The target was alkylmercury lyase, with the sequence: MELRVLAVPDCPNLPLLLHRLRRALPEALAGDVVVDTVRNEAQAARLGMHGSPTLLVDGRDPFAPSGDTPTGLASRTYRGADGHAEGAPSVAQLVDAVRSPRGGRTTAPPP

The starting binder was a nanobody, numbered sequentially along its chain: EVQLLESGGGEVQPGGSLRLSCAASGFLFSTSIMSWYRQAPGKQREWVSIINSDGRTLYAESVKGRFTISRDNAKNTLYLQMSSLRAEDTAVYYCARAEPRNGRSDLRNLYPYWGQGTLVTVKP

The two are predicted to dock like this:
């Protein structure tokens, strides 16, 4: 399993995502996360960043909306089971994404 | 070497206020992303707030509107102004330097330095 996190420089949601991802991952995977800094729109398009930060599991974004959602550098929001928007997925959402990756078709997991 | 020293905790009644401080040394504070975390008895450490080098702030939903993170780069000091305190805010509060690296990262070492924390107790 390959885990990548894409973020713009100085993104305050990047440490939040990484902290939650550490809690979601089995111990064996916590040492092999790759962080790519994305600085322009061409890089965002090439790497598949749909806003900062973006998690890729085996090259796929498990939280991407369906259809032709554009890549970009803007701040990304993630919506939890209670409807609150945050700058990173919850730990429960990350557990589900790592154990059952379903890029672009994921229904919201239970809390 | 990186050092973070939290202070300002104490006992307070519900609805009260406290200001926490974190004195930082051993790194370039002004260019760092800084954060507050807390750990209630018997629970895992949870994120409270983050401030980046540009002064952009984020808050956990449970503290939004009640807590304010700020920084003084001249004094290498991070602050958390807490108001409208509730019993569920009782915890040891920690400051941390966020240091995500470009490239391979070991998330077990994302925050290699934490202080001893400062205890905030909100009486029931």
């Amino acid at each position: 399993m390959e885990l990548r996190v894409l973020a713009v420089p100085d993104c305050p949601n990047l440490p939040l995502l990484l902290h939650r991802l550490r809690r979601a991952l089995p111990e064996a995977l916590a040492g092999d996360v790759v962080v790519d800094t994305v600085r322009n729109e061409a890089q965002a398009a090439r790497l598949g960043m749909h806003g900062s930060p973006t998690l890729l599991v085996d090259g796929r974004d498990p939280f991407a909306p369906s259809g032709d959602t554009p890549t970009g550098l803007a701040s990304r929001t993630y919506r939890g089971a209670d409807g609150h928007a945050e700058g990173a997925p919850s730990v429960a959402q990350l557990v589900d994404a790592v154990r059952s990756p379903r890029g672009g078709r994921t229904t919201a997991p239970p809390p | 070497e990186v050092q973070l020293l939290e202070s300002g905790g104490g006992e307070v009644q519900p609805g009260g206020s406290l200001r926490l401080s974190c004195a930082a040394s051993g790194f370039l504070f002004s260019t760092s992303i800084m954060s507050w975390y807390r750990q209630a008895p018997g629970k895992q450490r949870e994120w409270v707030s983050i401030i980046n080098s540009d002064g952009r702030t984020l808050y956990a939903e449970s503290v939004k509107g009640r807590f304010t993170i700020s920084r003084d780069n001249a004094k290498n000091t991070l602050y958390l102004q807490m108001s409208s305190l509730r019993a569920e805010d009782t915890a040891v509060y920690y400051c941390a330097r966020a240091e995500p690296r470009n490239g391979r990262s070991d998330l077990r070492n994302l925050y290699p330095y934490w202080g001893q924390g400062t205890l905030v107790t909100v009486k029931p």

All structures and effects described here were predicted by computation, not measured, and may not reflect real binding.

There was reason to expect that I33H, in CDR1, would weaken binding. The binder's Ile33 had rested against target Asp10 and Pro15, whereas the mutant could not be placed reliably. A polar ring may have been a poor match for the nonpolar face of the proline.

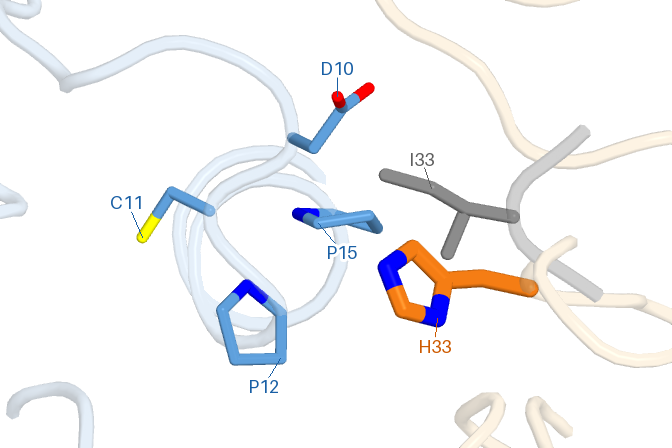
I33H, with the old side chain in gray, the new one in orange, and target Asp10, Cys11, Pro12 and Pro15 in blue. Only one of the repeated predictions is pictured each time, with dashes for its possible hydrogen bonds; the text counts only contacts that most of the models share.

Following L58N, in CDR2, the complex was predicted to be less stable. Leu58 had packed against target Pro12 and Asn13, and with asparagine no dependable binding mode emerged, possibly because a shorter, polar side chain covered that surface poorly.

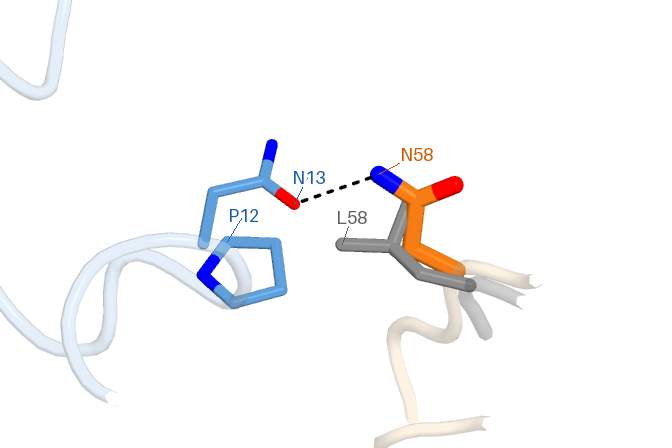
L58N beside target Pro12 and Asn13.

The modelled interface of I33L was worse than that of the parent, still the starting design. The mutant's position on the target was uncertain. Since leucine matches isoleucine in size and hydrophobicity, the fit against target Asp10 and Pro15 probably also depended on shape.

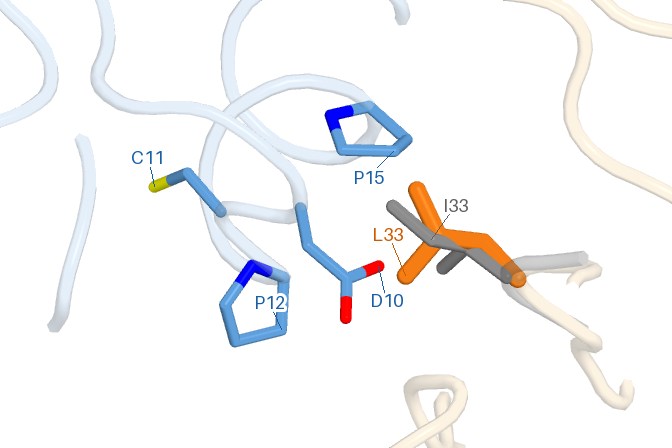
I33L with target Asp10, Cys11, Pro12 and Pro15.

With L58I, the target was expected to be held far more tightly. Ile58 kept the contacts with target Pro12 and Asn13 and also reached Leu16. Moving the branch closer to the backbone apparently improved nonpolar packing against this helix. This mutant became the parent.

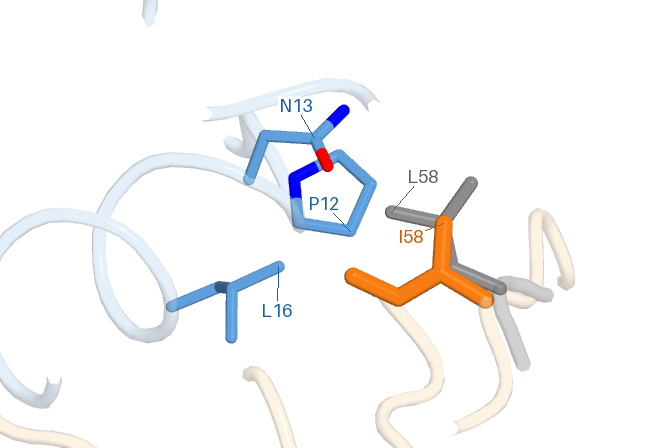
L58I with target Pro12, Asn13 and Leu16.

The CDR3 swap L110I was computed to be about neutral for binding and was not kept. Leu110 had touched target Leu18 and His19, while isoleucine reached only Leu18. Gains elsewhere, including a hydrogen bond from binder Gln44 to target Arg23, may have offset the loss.

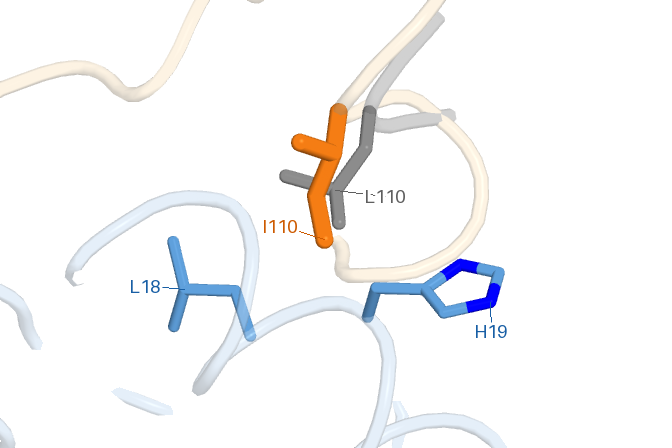
L110I beside target Leu18 and His19.

I58E was expected to make binding much weaker. Glu58 left target Pro12, Asn13 and Leu16 and formed salt bridges with target Arg20 and Arg23 in a shifted pose. Binder Ile33 lost target Asp10, and binder Tyr37 lost target His19. The new charge pairs evidently did not compensate for the displaced packing.

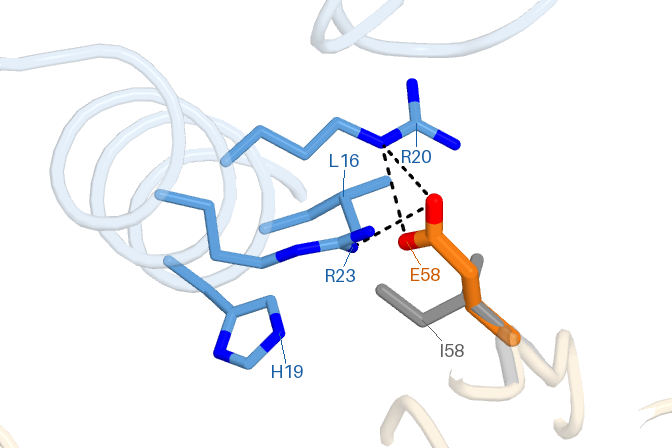
I58E with target Leu16, His19, Arg20 and Arg23, the parent overlaid on the mutant's pose.

After R108D, in CDR3, the modelled complex was about as stable as before, and the parent was retained. Arg108 had paired with target Glu27 and lain against Arg22 and Ala30. Aspartate formed a salt bridge with target Arg22 instead, suggesting that either charge could find a partner here.

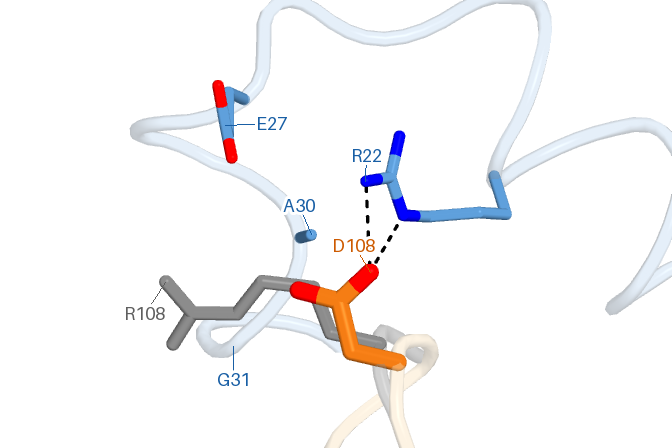
R108D among target Arg22, Glu27, Ala30 and Gly31.

The predicted interface of D106Q, also in CDR3, was far worse than the parent's. Asp106 had contacted only target Gly31, yet the mutant had no well-defined placement. That modest contact did not explain so large an effect.

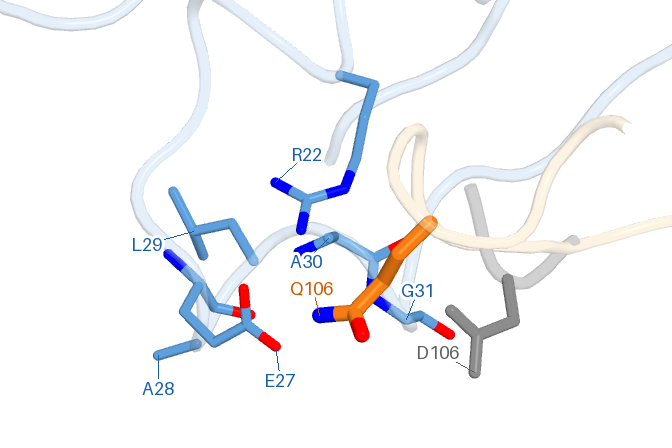
D106Q laid onto the parent's pose, with target Arg22 and Glu27 through Gly31.

With D106F, the predicted hold on the target was about equally tight, and the swap was not carried forward. The ring lay against target Gly31 and Asp32, but binder Arg108 lost target Glu27 and Ala30, and binder Arg45 lost its backbone hydrogen bond to target Arg23. These changes may have cancelled out, and a negative charge at position 106 appeared dispensable.

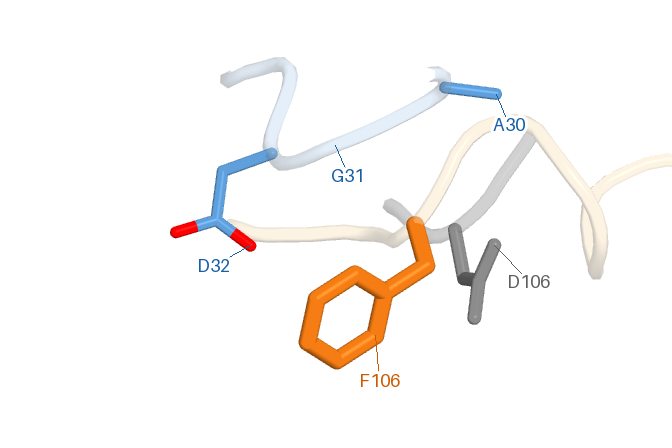
D106F near target Ala30, Gly31 and Asp32.

I58V was computed to be strongly destabilizing for binding. Valine kept the contact with target Pro12 but no longer met Asn13 or Leu16. It shares isoleucine's branching and is one carbon shorter, so reach seemed to matter as well as shape.

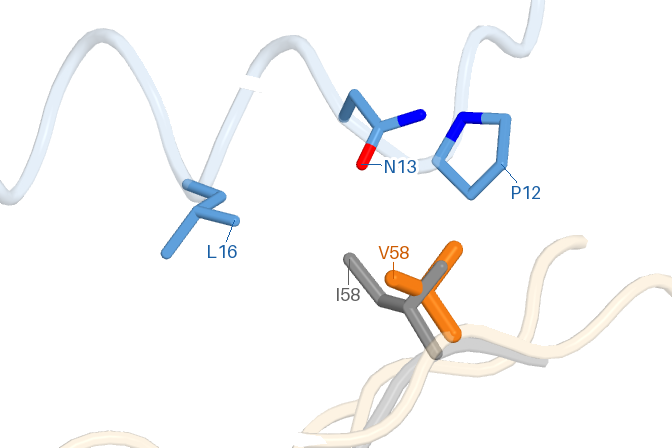
I58V with target Pro12, Asn13 and Leu16.

Much weaker binding was expected from G103I, in CDR3. Gly103 had made a backbone-to-backbone hydrogen bond with Val35 in a target strand, and the mutant yielded no trustworthy arrangement. A bulky, branched residue may have crowded this pairing or prevented a backbone conformation open to glycine.

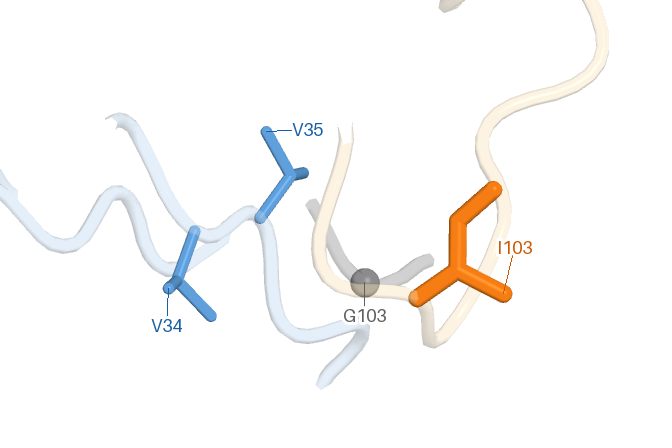
G103I beside target Val34 and Val35.

Following P100N, in CDR3, the complex was predicted to be far less stable. Pro100 had sat against target Leu14 and Leu18, while the mutant's contacts could not be established. A polar amide was probably ill suited to these leucines, whose side chains offer no hydrogen-bond partner.

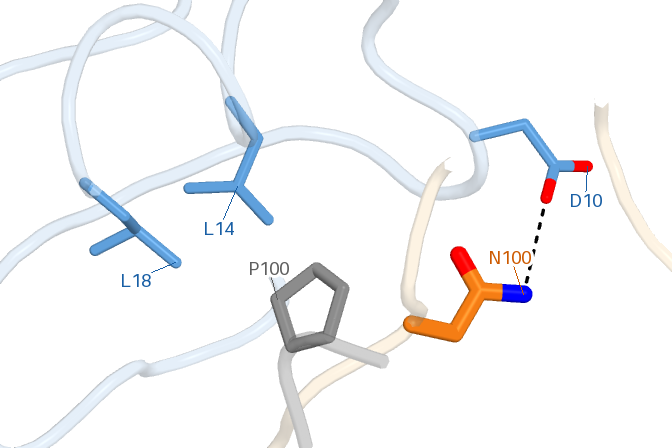
P100N with target Asp10, Leu14 and Leu18.

For N52R, in CDR2, the computed interface was much poorer than the parent's. Asn52 had hydrogen-bonded to the backbone of target Asp10 and packed against Asp10 and Pro12. The mutant could not be positioned with confidence. Arginine may have been too long for the site despite the nearby negative charge.

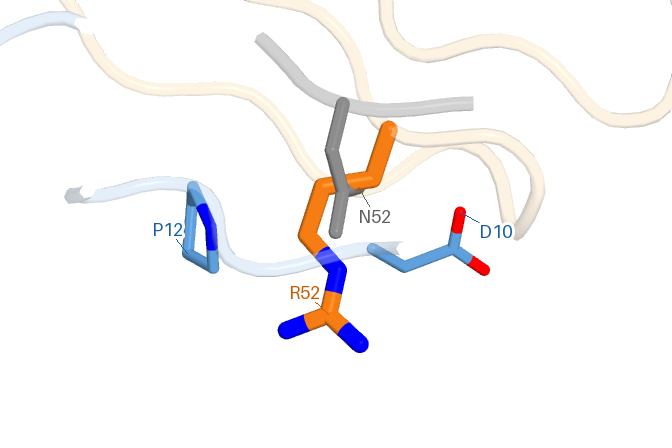
N52R near target Asp10 and Pro12.

Adopting P100V was predicted to tighten the hold on the target. Valine preserved the packing against target Leu14 and Leu18 and added Val35, probably filling the nonpolar patch between helix and strand more fully. Elsewhere, binder Gln44 replaced the Arg45 backbone as a hydrogen-bond partner of target Arg23. The parent was now L58I+P100V.

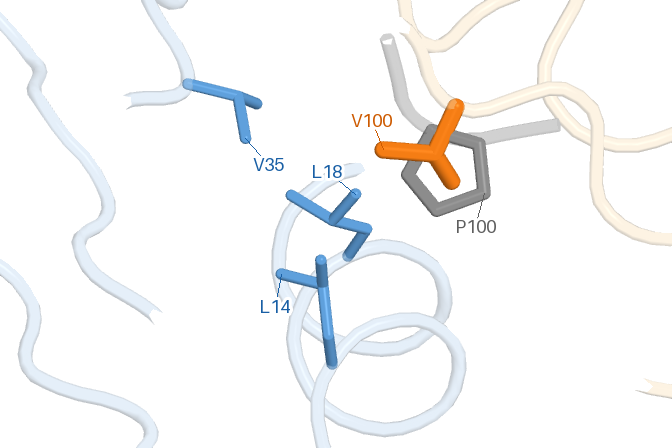
P100V with target Leu14, Leu18 and Val35.

L107F, in CDR3, was modelled as greatly destabilizing for binding. Leu107 had nestled among target Leu18, Leu21, Arg22 and Val33, with a backbone hydrogen bond to Ala30. Phenylalanine touched Ala30 but lost that bond and the Leu21 contact, and binder Arg108 lost its salt bridge to target Glu27. The ring was probably too large to sit as deeply.

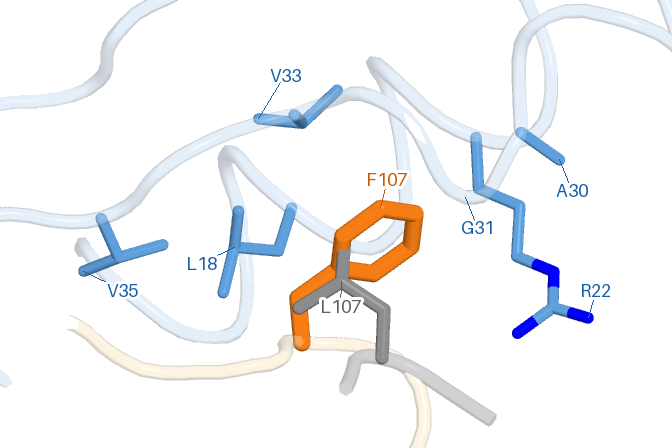
L107F with target Leu18, Arg22, Ala30 and Val33, the parent overlaid on the mutant's pose.

S105R, in CDR3, was expected to leave binding about unchanged and was not adopted. Arginine kept serine's backbone hydrogen bond with target Val33 and added packing against Val35. Binder Val100 meanwhile exchanged target Val35 for Pro15, so packing may have been redistributed more than improved.

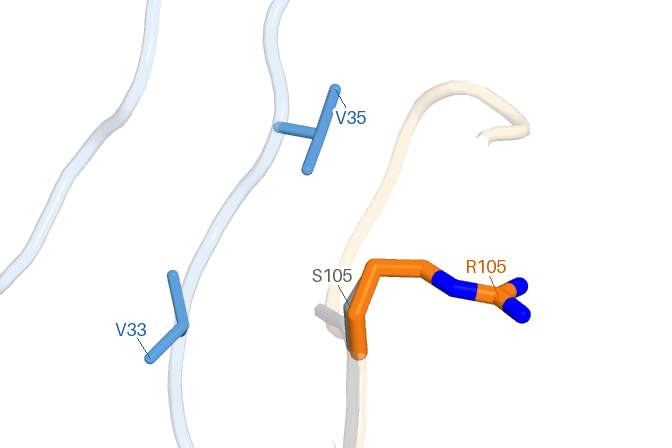
S105R beside target Val33 and Val35.

After I33M, the predicted complex was about equally stable, and the parent stood. Methionine met target Asp10 and Pro15 as isoleucine had, while binder Ile50 gained target Pro15 and binder Val100 lost target Val35. Its flexible, unbranched chain may have adapted where leucine and histidine could not.

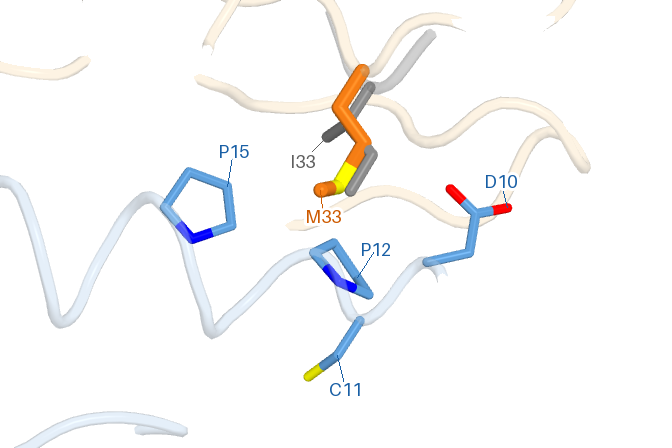
I33M with target Asp10, Cys11, Pro12 and Pro15.

The modelled interface of S105F was better than the parent's. Phe105 retained the backbone bond to target Val33 and packed against Leu18 and Val35, plausibly extending the nonpolar cluster around binder Val100. Binder Leu107 and Leu110 also gained packing against target Ala30 and Pro15, respectively. The swap was kept.

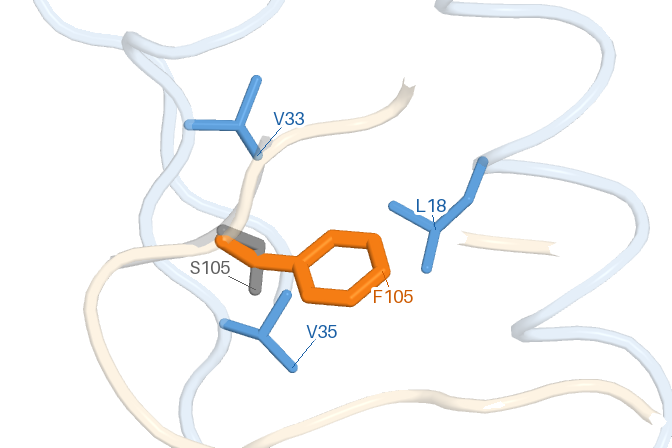
S105F with target Leu18, Val33 and Val35.

The best design of the series was L58I+P100V+S105F, which had a confidently modelled interface and was predicted to bind far better than the start. Its sequence was: EVQLLESGGGEVQPGGSLRLSCAASGFLFSTSIMSWYRQAPGKQREWVSIINSDGRTIYAESVKGRFTISRDNAKNTLYLQMSSLRAEDTAVYYCARAEVRNGRFDLRNLYPYWGQGTLVTVKP

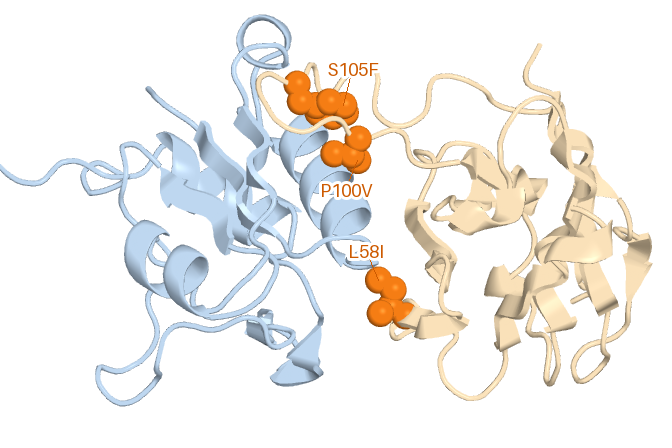
The whole final complex, with the target in pale blue, the binder in pale orange and the side chains that differ from the start as orange spheres.

Overall, the predictions favored closely fitted nonpolar side chains over the target surface formed by Pro12, Leu14, Pro15, Leu16, Leu18 and Val35. On the binder, this meant isoleucine at 58, valine at 100, phenylalanine at 105, leucine at 107, and isoleucine or methionine at 33. They also favored keeping binder Asn52 against target Asp10 and preserving the backbone hydrogen bonds from binder positions 103, 105 and 107 to target Val35, Val33 and Ala30. The binder tolerated aspartate at 108, isoleucine at 110 and phenylalanine at 106, though not glutamine at 106.

The predictions disfavored polar or charged residues at binder positions 33, 58 and 100, and added bulk at 52, 103 and 107. Hydrophobicity alone was not enough, since leucine at 33 and leucine or valine at 58 all fell short of isoleucine. The favored swaps extended nonpolar packing while keeping the contacts that the position already made.